The target is phage tail sheath protein FI, a bacterial sequence that may represent one domain of the protein. The binder is an antibody Fv.

Target: MDGNSQDWRYVSVRRTMTFLEQSVKLAARQYIFSPNTSDTWLAVKSMITSFLMGVWRSGGLQGSSPADAFQVNVGLGSTMTADDVLNGYLRVSVLVATVRPAEFLVIMFQQEQAKSA

Starting design: VH: EVQLVESGGGVVQPGRSLRLSCAASGFTFSITNMHWVRQAPGKGLEWVAVIFQNPSKKYYADSVKGRFTISRDNSKSTLYLQMNNLRAEDTAVYYCARELIEKRGNIYIIKPYFDYWGQGTLVTVSS VL: QSVLTQPPSVSAAPGQKVTISCSGSSSNIGRYDVSWYQQLPGTAPKLLIYDNNKRPSGIPDRFSGSKSGTSATLGITGLQTGDEADYYCGTLGSDGKTSVFGGGTKLTVL

Folding the sequences together gives this model.
């Protein structure tokens, strides 16, 4: 992370991470007034997955296949407990592979749904 | 504070089964890979198995393939090890361990090193 | 099975310096970064070094790590009697998905 010969590569990785974080936030906010149910979670997951597929195809992510490059989780038993859902929380995790083997970046985003359950 | 607490160890006869549990708290369990590592009395550490945050991705040491199954329940923040057809060579203290999590704002970096370990549970396989 | 080789034991007097080696191959240490673990008697292992040379919070700077080629080294300066423990190196196996440990080194502080 702190090698001088790699400063420009590190800056590029940071811009990508900021872009992904902002994109996940914007995607989830489109559903802030939706019920906190599995239909909503599927919709959020699908939107973020489509976005990441586009980033991967343009060469913005590591991995020889989408399954190696990223993973999106939204759901009971994966990102949320039953208590989280009851309290109105929707939580998204996005995993992306880095250039380092077996190293992953995880973006964890959470919002409180309006008037859910 | 991160805690990992193993349970389910005991004395069993060869050929029998045991199921170990590891209760996790103090961190978001679902974002990292989880491991079992064992240590026979007076011996070194032996890596046993990993389950990824994608729980369909599981890998095992050759010494336990086909006999042990690792699993996880993210809703309970619990890691499991099902140990079938136990042998005397499986006698060890079994540790659960998590992969290192570095947090930067809303972003976590998961690295393949074991930054937290439980205190272990003893499995003794003897007639 | 990849084999990470460590000396079985090392010893030194309080205040001295010691190094512990970990030899692997091009398929493990030559490809992947190294971690080091301390196991005090009767306790679980504790992470000392990761990413070859980084210390987690709470690990004093008298512990250091390095990697060259297919070998890694743990250095301990200013030895204290409380450093008496077993030390293990670790890295990924050749597949990049499994983990392997060295055989361990018992440090005795005389």
């Amino acid at each position: 992370m702190d090698g001088n010969s790699q400063d420009w590569r590190y800056v590029s990785v940071r811009r990508t991470m900021t872009f992904l974080e902002q994109s996940v936030k914007l995607a989830a906010r489109q559903y802030i007034f939706s019920p906190n149910t599995s239909d909503t979670w599927l919709a959020v997951k699908s939107m973020i997955t489509s976005f990441l597929m586009g980033v991967w195809r343009s060469g913005g992510l590591q991995g020889s296949s989408p399954a190696d490059a990223f993973q999106v989780n939204v759901g009971l038993g994966s990102t949320m407990t039953a208590d989280d859902v009851l309290n109105g929380y929707l939580r998204v995790s996005v995993l992306v592979a880095t250039v380092r083997p077996a190293e992953f970046l995880v973006i964890m985003f959470q919002q409180e749904q309006a008037k859910s359950a | 504070e991160v805690q990992l607490v193993e349970s389910g160890g005991g004395v069993v006869q060869p050929g029998r089964s045991l199921r170990l549990s590891c209760a996790a708290s103090g961190f978001t369990f679902s974002i990292t890979n989880m491991h079992w590592v064992r240590q026979a009395p007076g011996k070194g550490l032996e890596w046993v198995a990993v389950i990824f945050q994608n729980p369909s991705k599981k890998y095992y040491a050759d010494s336990v393939k086909g006999r042990f199954t690792i699993s996880r329940d993210n809703s309970k923040s619990t890691l499991y090890l099902q140990m079938n057809n136990l042998r005397a060579e499986d006698t060890a203290v079994y540790y659960c361990a998590r992969e290192l999590i570095e947090k930067r704002g809303n972003i976590y970096i998961i690295k393949p090193y074991f930054d937290y370990w439980g205190q272990g549970t003893l499995v003794t396989v003897s007639s | 099975q990849s084999v990470l080789t460590q000396p079985p034991s090392v010893s030194a007097a309080p205040g001295q310096k010691v190094t512990i080696s970990c030899s692997g191959s091009s398929s493990n240490i030559g490809r992947y970064d190294v971690s080091w673990y301390q196991q005090l008697p009767g306790t679980a292992p504790k992470l000392l070094i990761y990413d070859n040379n980084k210390r987690p919070s709470g690990i004093p700077d008298r512990f250091s790590g390095s990697k060259s080629g297919t070998s890694a080294t743990l250095g301990i300066t200013g030895l204290q009697t409380g450093d008496e423990a077993d030390y293990y190196c670790g890295t990924l196996g050749s597949d990049g998905k499994t983990s392997v440990f060295g055989g361990g080194t018992k440090l005795t502080v005389l």

The site centres on the target strand from Phe104 to Met108, which pairs backbone to backbone with CDR-H3. It also takes in the preceding loop from Arg100 to Glu103 and a helix bearing Met17 and Glu21. H: and L: mark the binder's heavy and light chains, and target residues have no prefix. Numbering is sequential along each chain. All structures and binding changes here are computed, with nothing measured in the lab. The starting design serves as the first working design.

The first trial puts arginine in place of H:Phe52, leucine in place of H:Ile107 and valine in place of H:Ile110. The old residues touch, respectively, Phe104; Met17, Glu21 and Ile107; and Phe104 and Val106. What's the verdict?

Prediction: Favourable. Binding improves, and this becomes the working design. H:Arg52 still meets Phe104, and H:Leu107 adds Leu105 to its contacts. H:Val110 gives up side-chain packing but keeps its backbone hydrogen bond to Phe104. Leucine may fit the greasy patch between helix and strand better, though no mutation is tested alone.

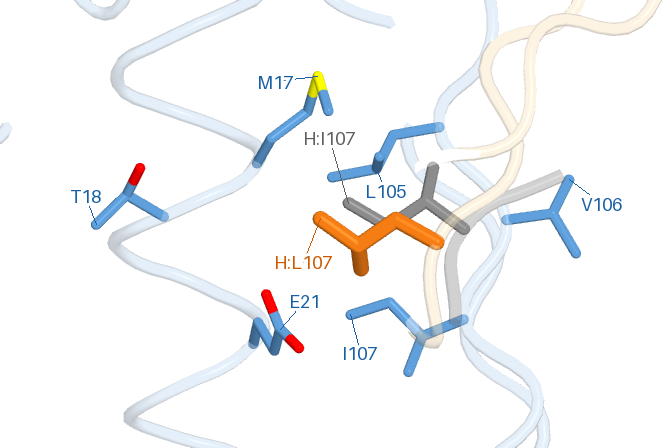
Leucine in place of H:Ile107 near Met17, Glu21 and Leu105, with the old side chain gray, the new one orange and target residues blue. Only one of the repeated predictions is pictured each time, with dashes for its possible hydrogen bonds; the text goes by what most predictions agree on, which may be fewer bonds.

This trial puts isoleucine in place of H:Arg52, histidine in place of H:Lys57, tyrosine in place of H:Arg104 and phenylalanine in place of H:Leu107. H:Lys57 forms a salt bridge with Asp68, H:Arg104 grazes Arg14 and Met17, and the others sit as just described. How does the variant rank against the working design?

Prediction: Below it, so it is dropped. The pose shifts. H:His57 hydrogen-bonds to Ala67 and Gln71, and H:Tyr104 reaches Tyr10 and Arg14. H:Ile52 keeps Phe104, but H:Phe107 misses Leu105 and the Asp68 salt bridge disappears, losses that may outweigh the gains.

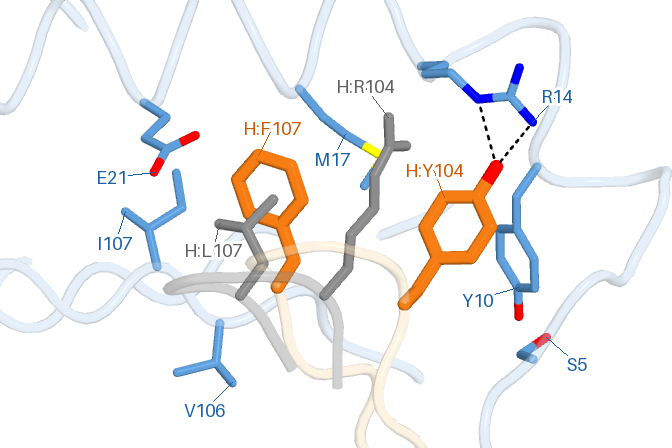
Phenylalanine in place of H:Leu107 and tyrosine in place of H:Arg104, with Tyr10, Arg14 and Met17.

H:Gln53 rests on Leu95 and Phe104, and H:Val110 pairs with the Phe104 backbone. With methionine in place of H:Gln53 and phenylalanine in place of H:Val110, do we lose affinity?

Prediction: Yes, affinity falls sharply, and the variant is discarded. No reliable pose emerges. A bulky ring might crowd the paired strands, but the methionine could also be responsible.

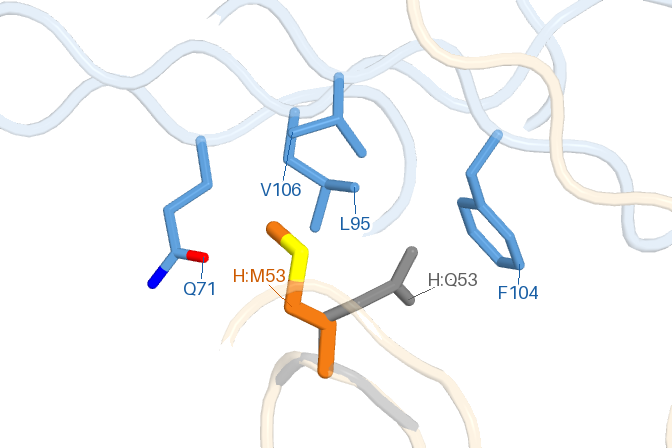
Methionine in place of H:Gln53, overlaid on the earlier pose near Leu95 and Phe104.

H:Ile31 contacts Val106, H:Pro112 contacts Ala102, and L:Leu92 lies against Pro101 and Ala102. How does affinity change with glutamate in place of H:Ile31, lysine in place of H:Pro112 and proline in place of L:Leu92?

Prediction: It drops steeply, and the working design stays. The complex cannot be placed with confidence. Charges probably suit these nonpolar contacts poorly, and moving prolines may reshape the loops.

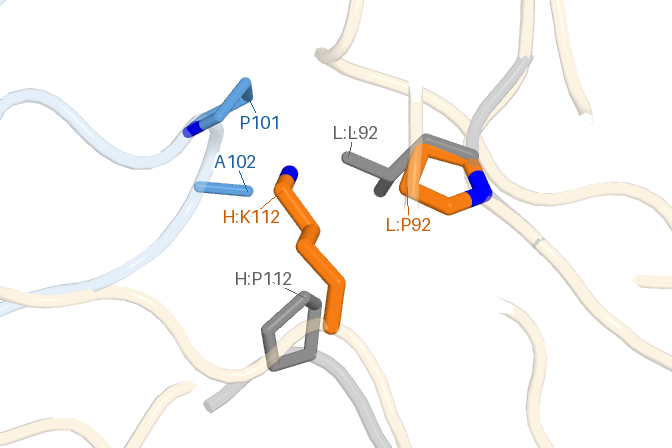
Lysine in place of H:Pro112 and proline in place of L:Leu92, overlaid on the earlier pose near Pro101 and Ala102.

Here we put tyrosine in place of H:Arg104, arginine in place of H:Ile109, glutamate in place of L:Lys54 and arginine in place of L:Lys97. H:Arg104 only brushes the helix, H:Ile109 touches Met17, Glu103 and Leu105, and neither lysine has a steady target contact. What's the verdict?

Prediction: Favourable, with stronger binding, and all four mutations carry forward. H:Tyr104 settles on Met17. H:Arg109 keeps the Leu105 contact and forms a salt bridge with Glu103, despite the like charge of nearby Arg100. The light-chain pair remains out of contact, so the heavy-chain changes seem the likelier cause.

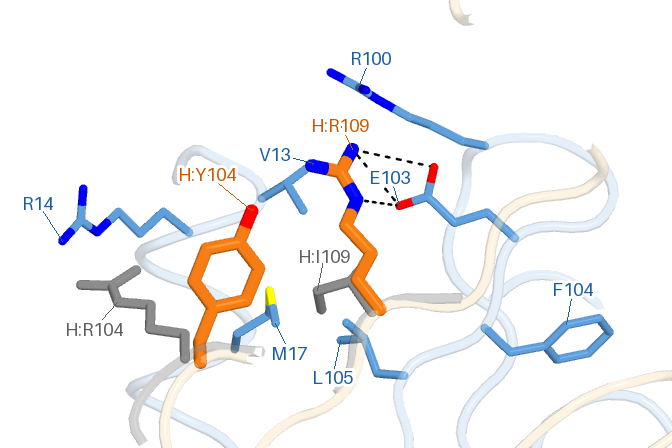
Arginine in place of H:Ile109 and tyrosine in place of H:Arg104, with Met17, Arg100, Glu103 and Leu105.

Now take tyrosine in place of H:Asn33, leucine in place of H:Arg52, arginine in place of H:Asn54 and lysine in place of H:Leu107. In order, the old residues graze Phe104, lean on Phe104, touch Gln71, and cover Met17, Glu21 and Ile107. Where does this variant rank?

Prediction: Far below the working design, which is retained. There is no dependable pose to inspect. Lysine may be costly in a largely hydrophobic patch, but any of the four could contribute.

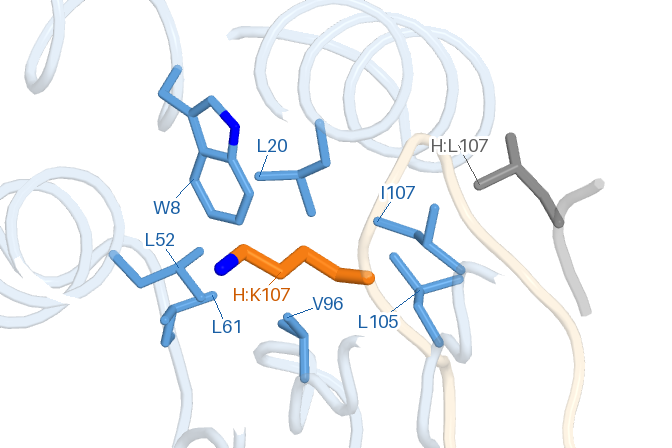
Lysine in place of H:Leu107, overlaid on the earlier pose near Leu20, Leu105 and Ile107.

H:Tyr108 pairs with the Val106 backbone and lies over Val106 and Met108, while H:Pro112 sits on Ala102. Do isoleucine in place of H:Tyr108 and glutamate in place of H:Pro112 cost affinity?

Prediction: Yes, a great deal, and neither is kept. H:Ile108 preserves the tyrosine's contacts, but H:Glu112 hardly reaches Pro101 and Ala102. The pose moves, CDR-H2 loses its packing on Phe104, and H:Asn106 loses its backbone bond to Met108. The proline may have been holding CDR-H3 in shape.

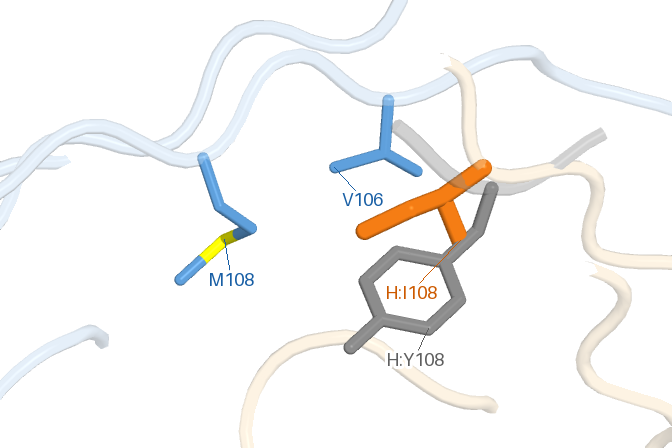
Isoleucine in place of H:Tyr108, with Val106 and Met108.

H:Asn106 bonds to the Met108 backbone, and L:Tyr32 rests on Pro101. What happens to affinity with arginine in place of each?

Prediction: It falls, so the working design stands. Both contacts survive, and H:Arg106 adds a salt bridge to Glu21 and packing on Phe109. These contacts do not explain the decline.

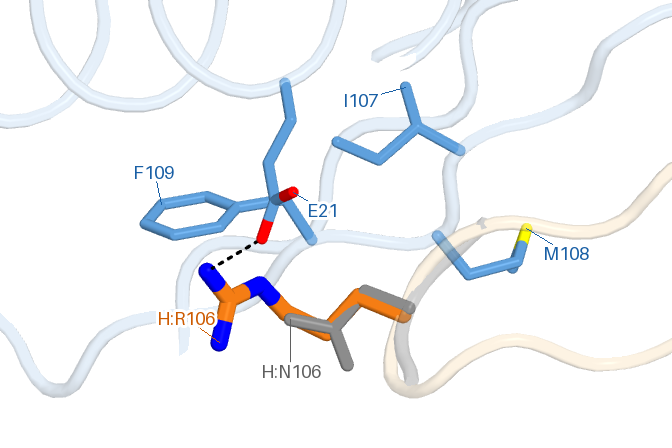
Arginine in place of H:Asn106, with Glu21, Met108 and Phe109.

H:Asn33 lies at the edge of Phe104, and L:Tyr32 still covers Pro101. What's the verdict on alanine in place of H:Asn33 and histidine in place of L:Tyr32?

Prediction: Favourable. Binding improves, giving a new working design. H:Ala33 has no steady target contact, and L:His32 only skims Pro101. Elsewhere, H:Thr28 gains Met108, H:Ser30 hydrogen-bonds to the Ser78 backbone, and H:Arg109 is no longer close to Arg100. H:Arg52 leaves Phe104, and the H:Asn106 backbone bond is lost. Smaller side chains may let CDR-H1 seat more closely.

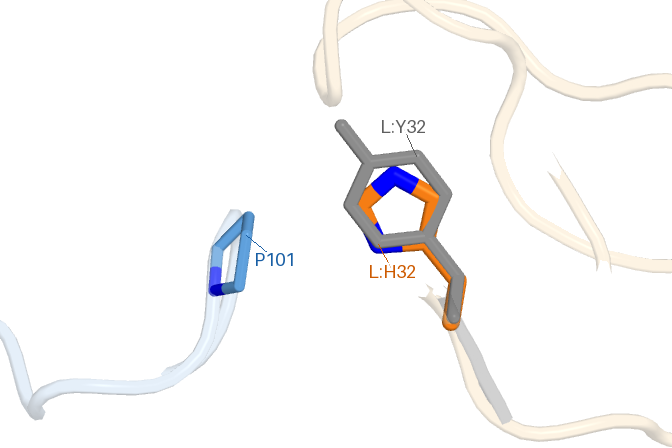
Histidine in place of L:Tyr32 beside Pro101, with the old binder overlaid on the new pose.

H:Ile31 touches Val106, H:Asn54 hydrogen-bonds through its backbone to Gln71, and H:Asn106 grazes Glu21. How do we rank a variant with tyrosine in place of H:Ile31, isoleucine in place of H:Asn54 and arginine in place of H:Asn106?

Prediction: Far below the working design, so it is set aside. H:Tyr31 adds Met108 and H:Arg106 bridges to Glu21, but H:Ile54 touches Gln71 without the hydrogen bond. H:Thr28 and H:Ser30 lose their packing, perhaps because the larger tyrosine displaces CDR-H1.

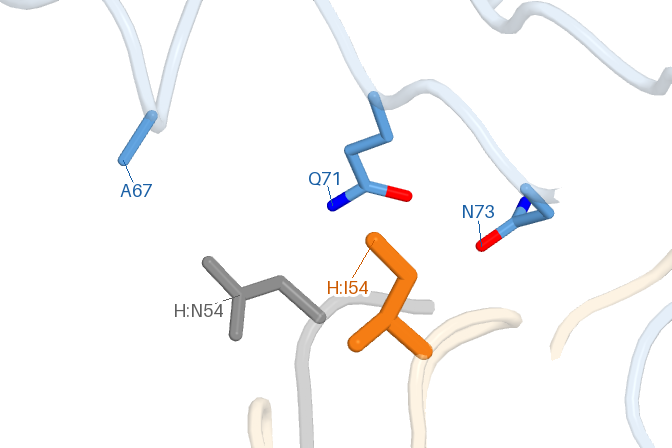
Isoleucine in place of H:Asn54, with Ala67, Gln71 and Asn73.

H:Leu107 now contacts Met17 and Ile107, and H:Val110 still pairs with Phe104. If we put phenylalanine in place of H:Leu107 and histidine in place of H:Val110, do we lose affinity?

Prediction: Yes, affinity falls, and the pair is dropped. The rings add contacts with Glu21 and Val106 respectively, but H:Thr28 and H:Tyr108 both come off Met108. The extra bulk may tilt the binder away from that end of the strand.

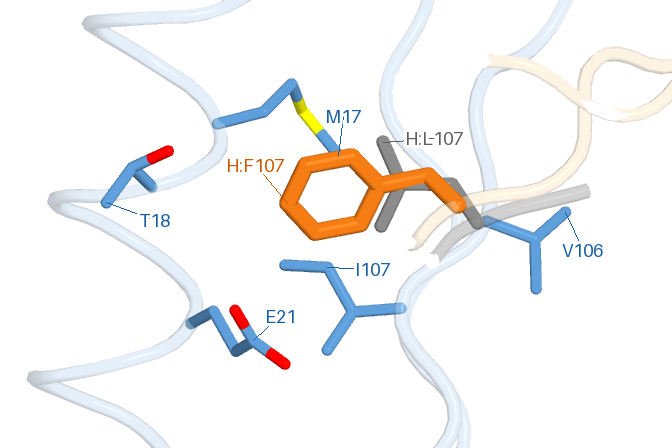
Phenylalanine in place of H:Leu107, with Met17, Glu21 and Ile107.

From those same contacts, we try isoleucine in place of both H:Leu107 and H:Val110, plus threonine in place of L:Ser99, which has no steady target contact. How does affinity respond?

Prediction: It declines, leaving the working design unchanged. H:Ile107 keeps only Met17, and L:Thr99 stays clear of the target. H:Ile110 packs against Phe104 and Val106, while H:Gln53 loses Phe104. Restoring the two starting residues thus supports the leucine and valine as a pair, without separating their effects.

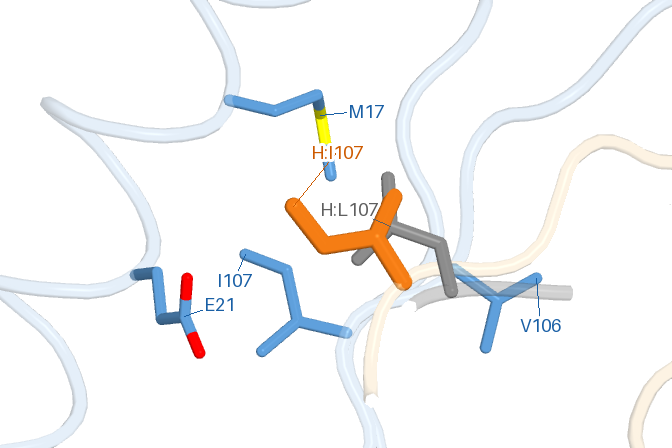
Isoleucine in place of H:Leu107, with Met17, Glu21 and Ile107.

H:Asn54 bonds to Gln71, H:Arg109 lies along Glu103 and Leu105, and H:Tyr113 makes no lasting target contact. What's the verdict on threonine in place of H:Asn54, proline in place of H:Arg109 and isoleucine in place of H:Tyr113?

Prediction: Unfavourable, with much weaker binding, and none is adopted. The pose is uncertain. Proline restricts the backbone and could distort the strand pairing on either side, though its effect is not isolated.

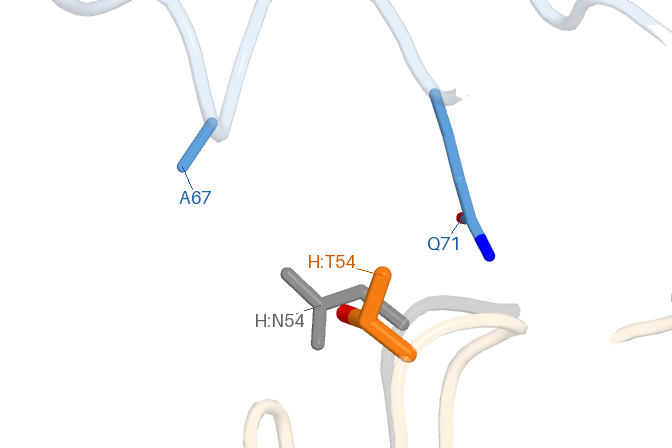
Threonine in place of H:Asn54, overlaid on the earlier pose near Ala67 and Gln71.

This trial puts isoleucine in place of H:Gln53 and tryptophan in place of each of H:Tyr104, L:His32 and L:Asp33. H:Gln53 meets Gln71, Leu95 and Phe104, H:Tyr104 touches Leu105, L:His32 skims Pro101, and L:Asp33 forms a salt bridge with Arg100. Where does it rank?

Prediction: Far below the working design, which stays. All four new residues reach the same partners, but L:Trp33 can only lean on Arg100. Losing that charge pair probably matters, as may the lost hydrogen bond from H:Arg52 to Ala102.

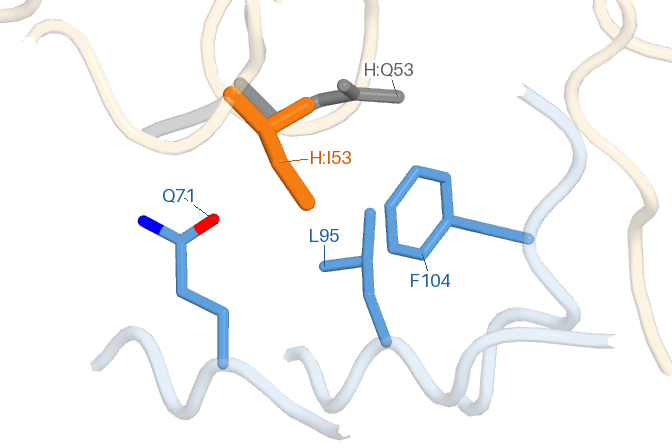
Isoleucine in place of H:Gln53, with Gln71, Leu95 and Phe104.

The best design overall comes from the ninth trial and includes the mutations of the first and fifth. It is predicted to bind far better than the start, with a confidently modelled interface.

Final design: VH: EVQLVESGGGVVQPGRSLRLSCAASGFTFSITAMHWVRQAPGKGLEWVAVIRQNPSKKYYADSVKGRFTISRDNSKSTLYLQMNNLRAEDTAVYYCARELIEKYGNLYRVKPYFDYWGQGTLVTVSS VL: QSVLTQPPSVSAAPGQKVTISCSGSSSNIGRHDVSWYQQLPGTAPKLLIYDNNERPSGIPDRFSGSKSGTSATLGITGLQTGDEADYYCGTLGSDGRTSVFGGGTKLTVL

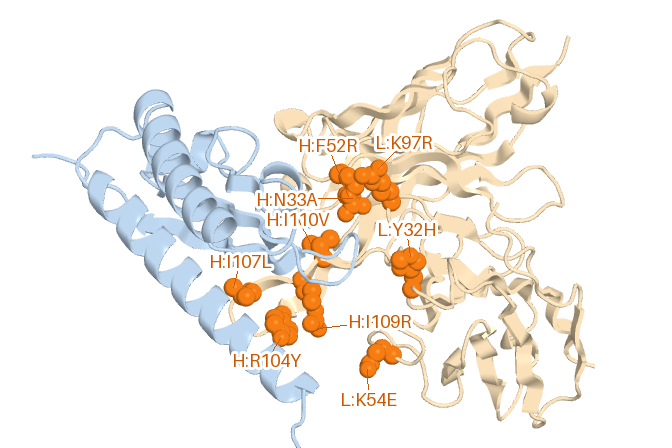
The whole final complex, with the target pale blue, the binder pale orange and side chains that differ from the start as orange spheres.

The predictions favour a CDR-H3 that pairs with the target strand through the backbones of H:Tyr108 and H:Val110. They prefer leucine at H:107 against Met17 and Ile107, compact valine at H:110, and proline at H:112 on Ala102. Tyrosine at H:104 and long, basic arginine at H:109 cover Leu105, with the arginine also reaching Glu103.

Around this core, the favoured design has nonpolar H:Ile31 on Val106, a small residue at H:33, and polar H:Arg52, H:Gln53 and H:Asn54 hydrogen-bonding to Ala102 and Gln71. H:Lys57 complements Asp68, while acidic L:Asp33 and L:Asp51 complement Arg100.

Although mutations were always tested in groups, the predictions argue against rings at H:107 and H:110, charges at H:31, H:107 and H:112, proline within the paired strand, and giving up the salt bridges to Asp68 or Arg100. Extra contacts alone are a poor guide: both variants with H:Arg106 gain a salt bridge to Glu21, and both are predicted to bind more weakly.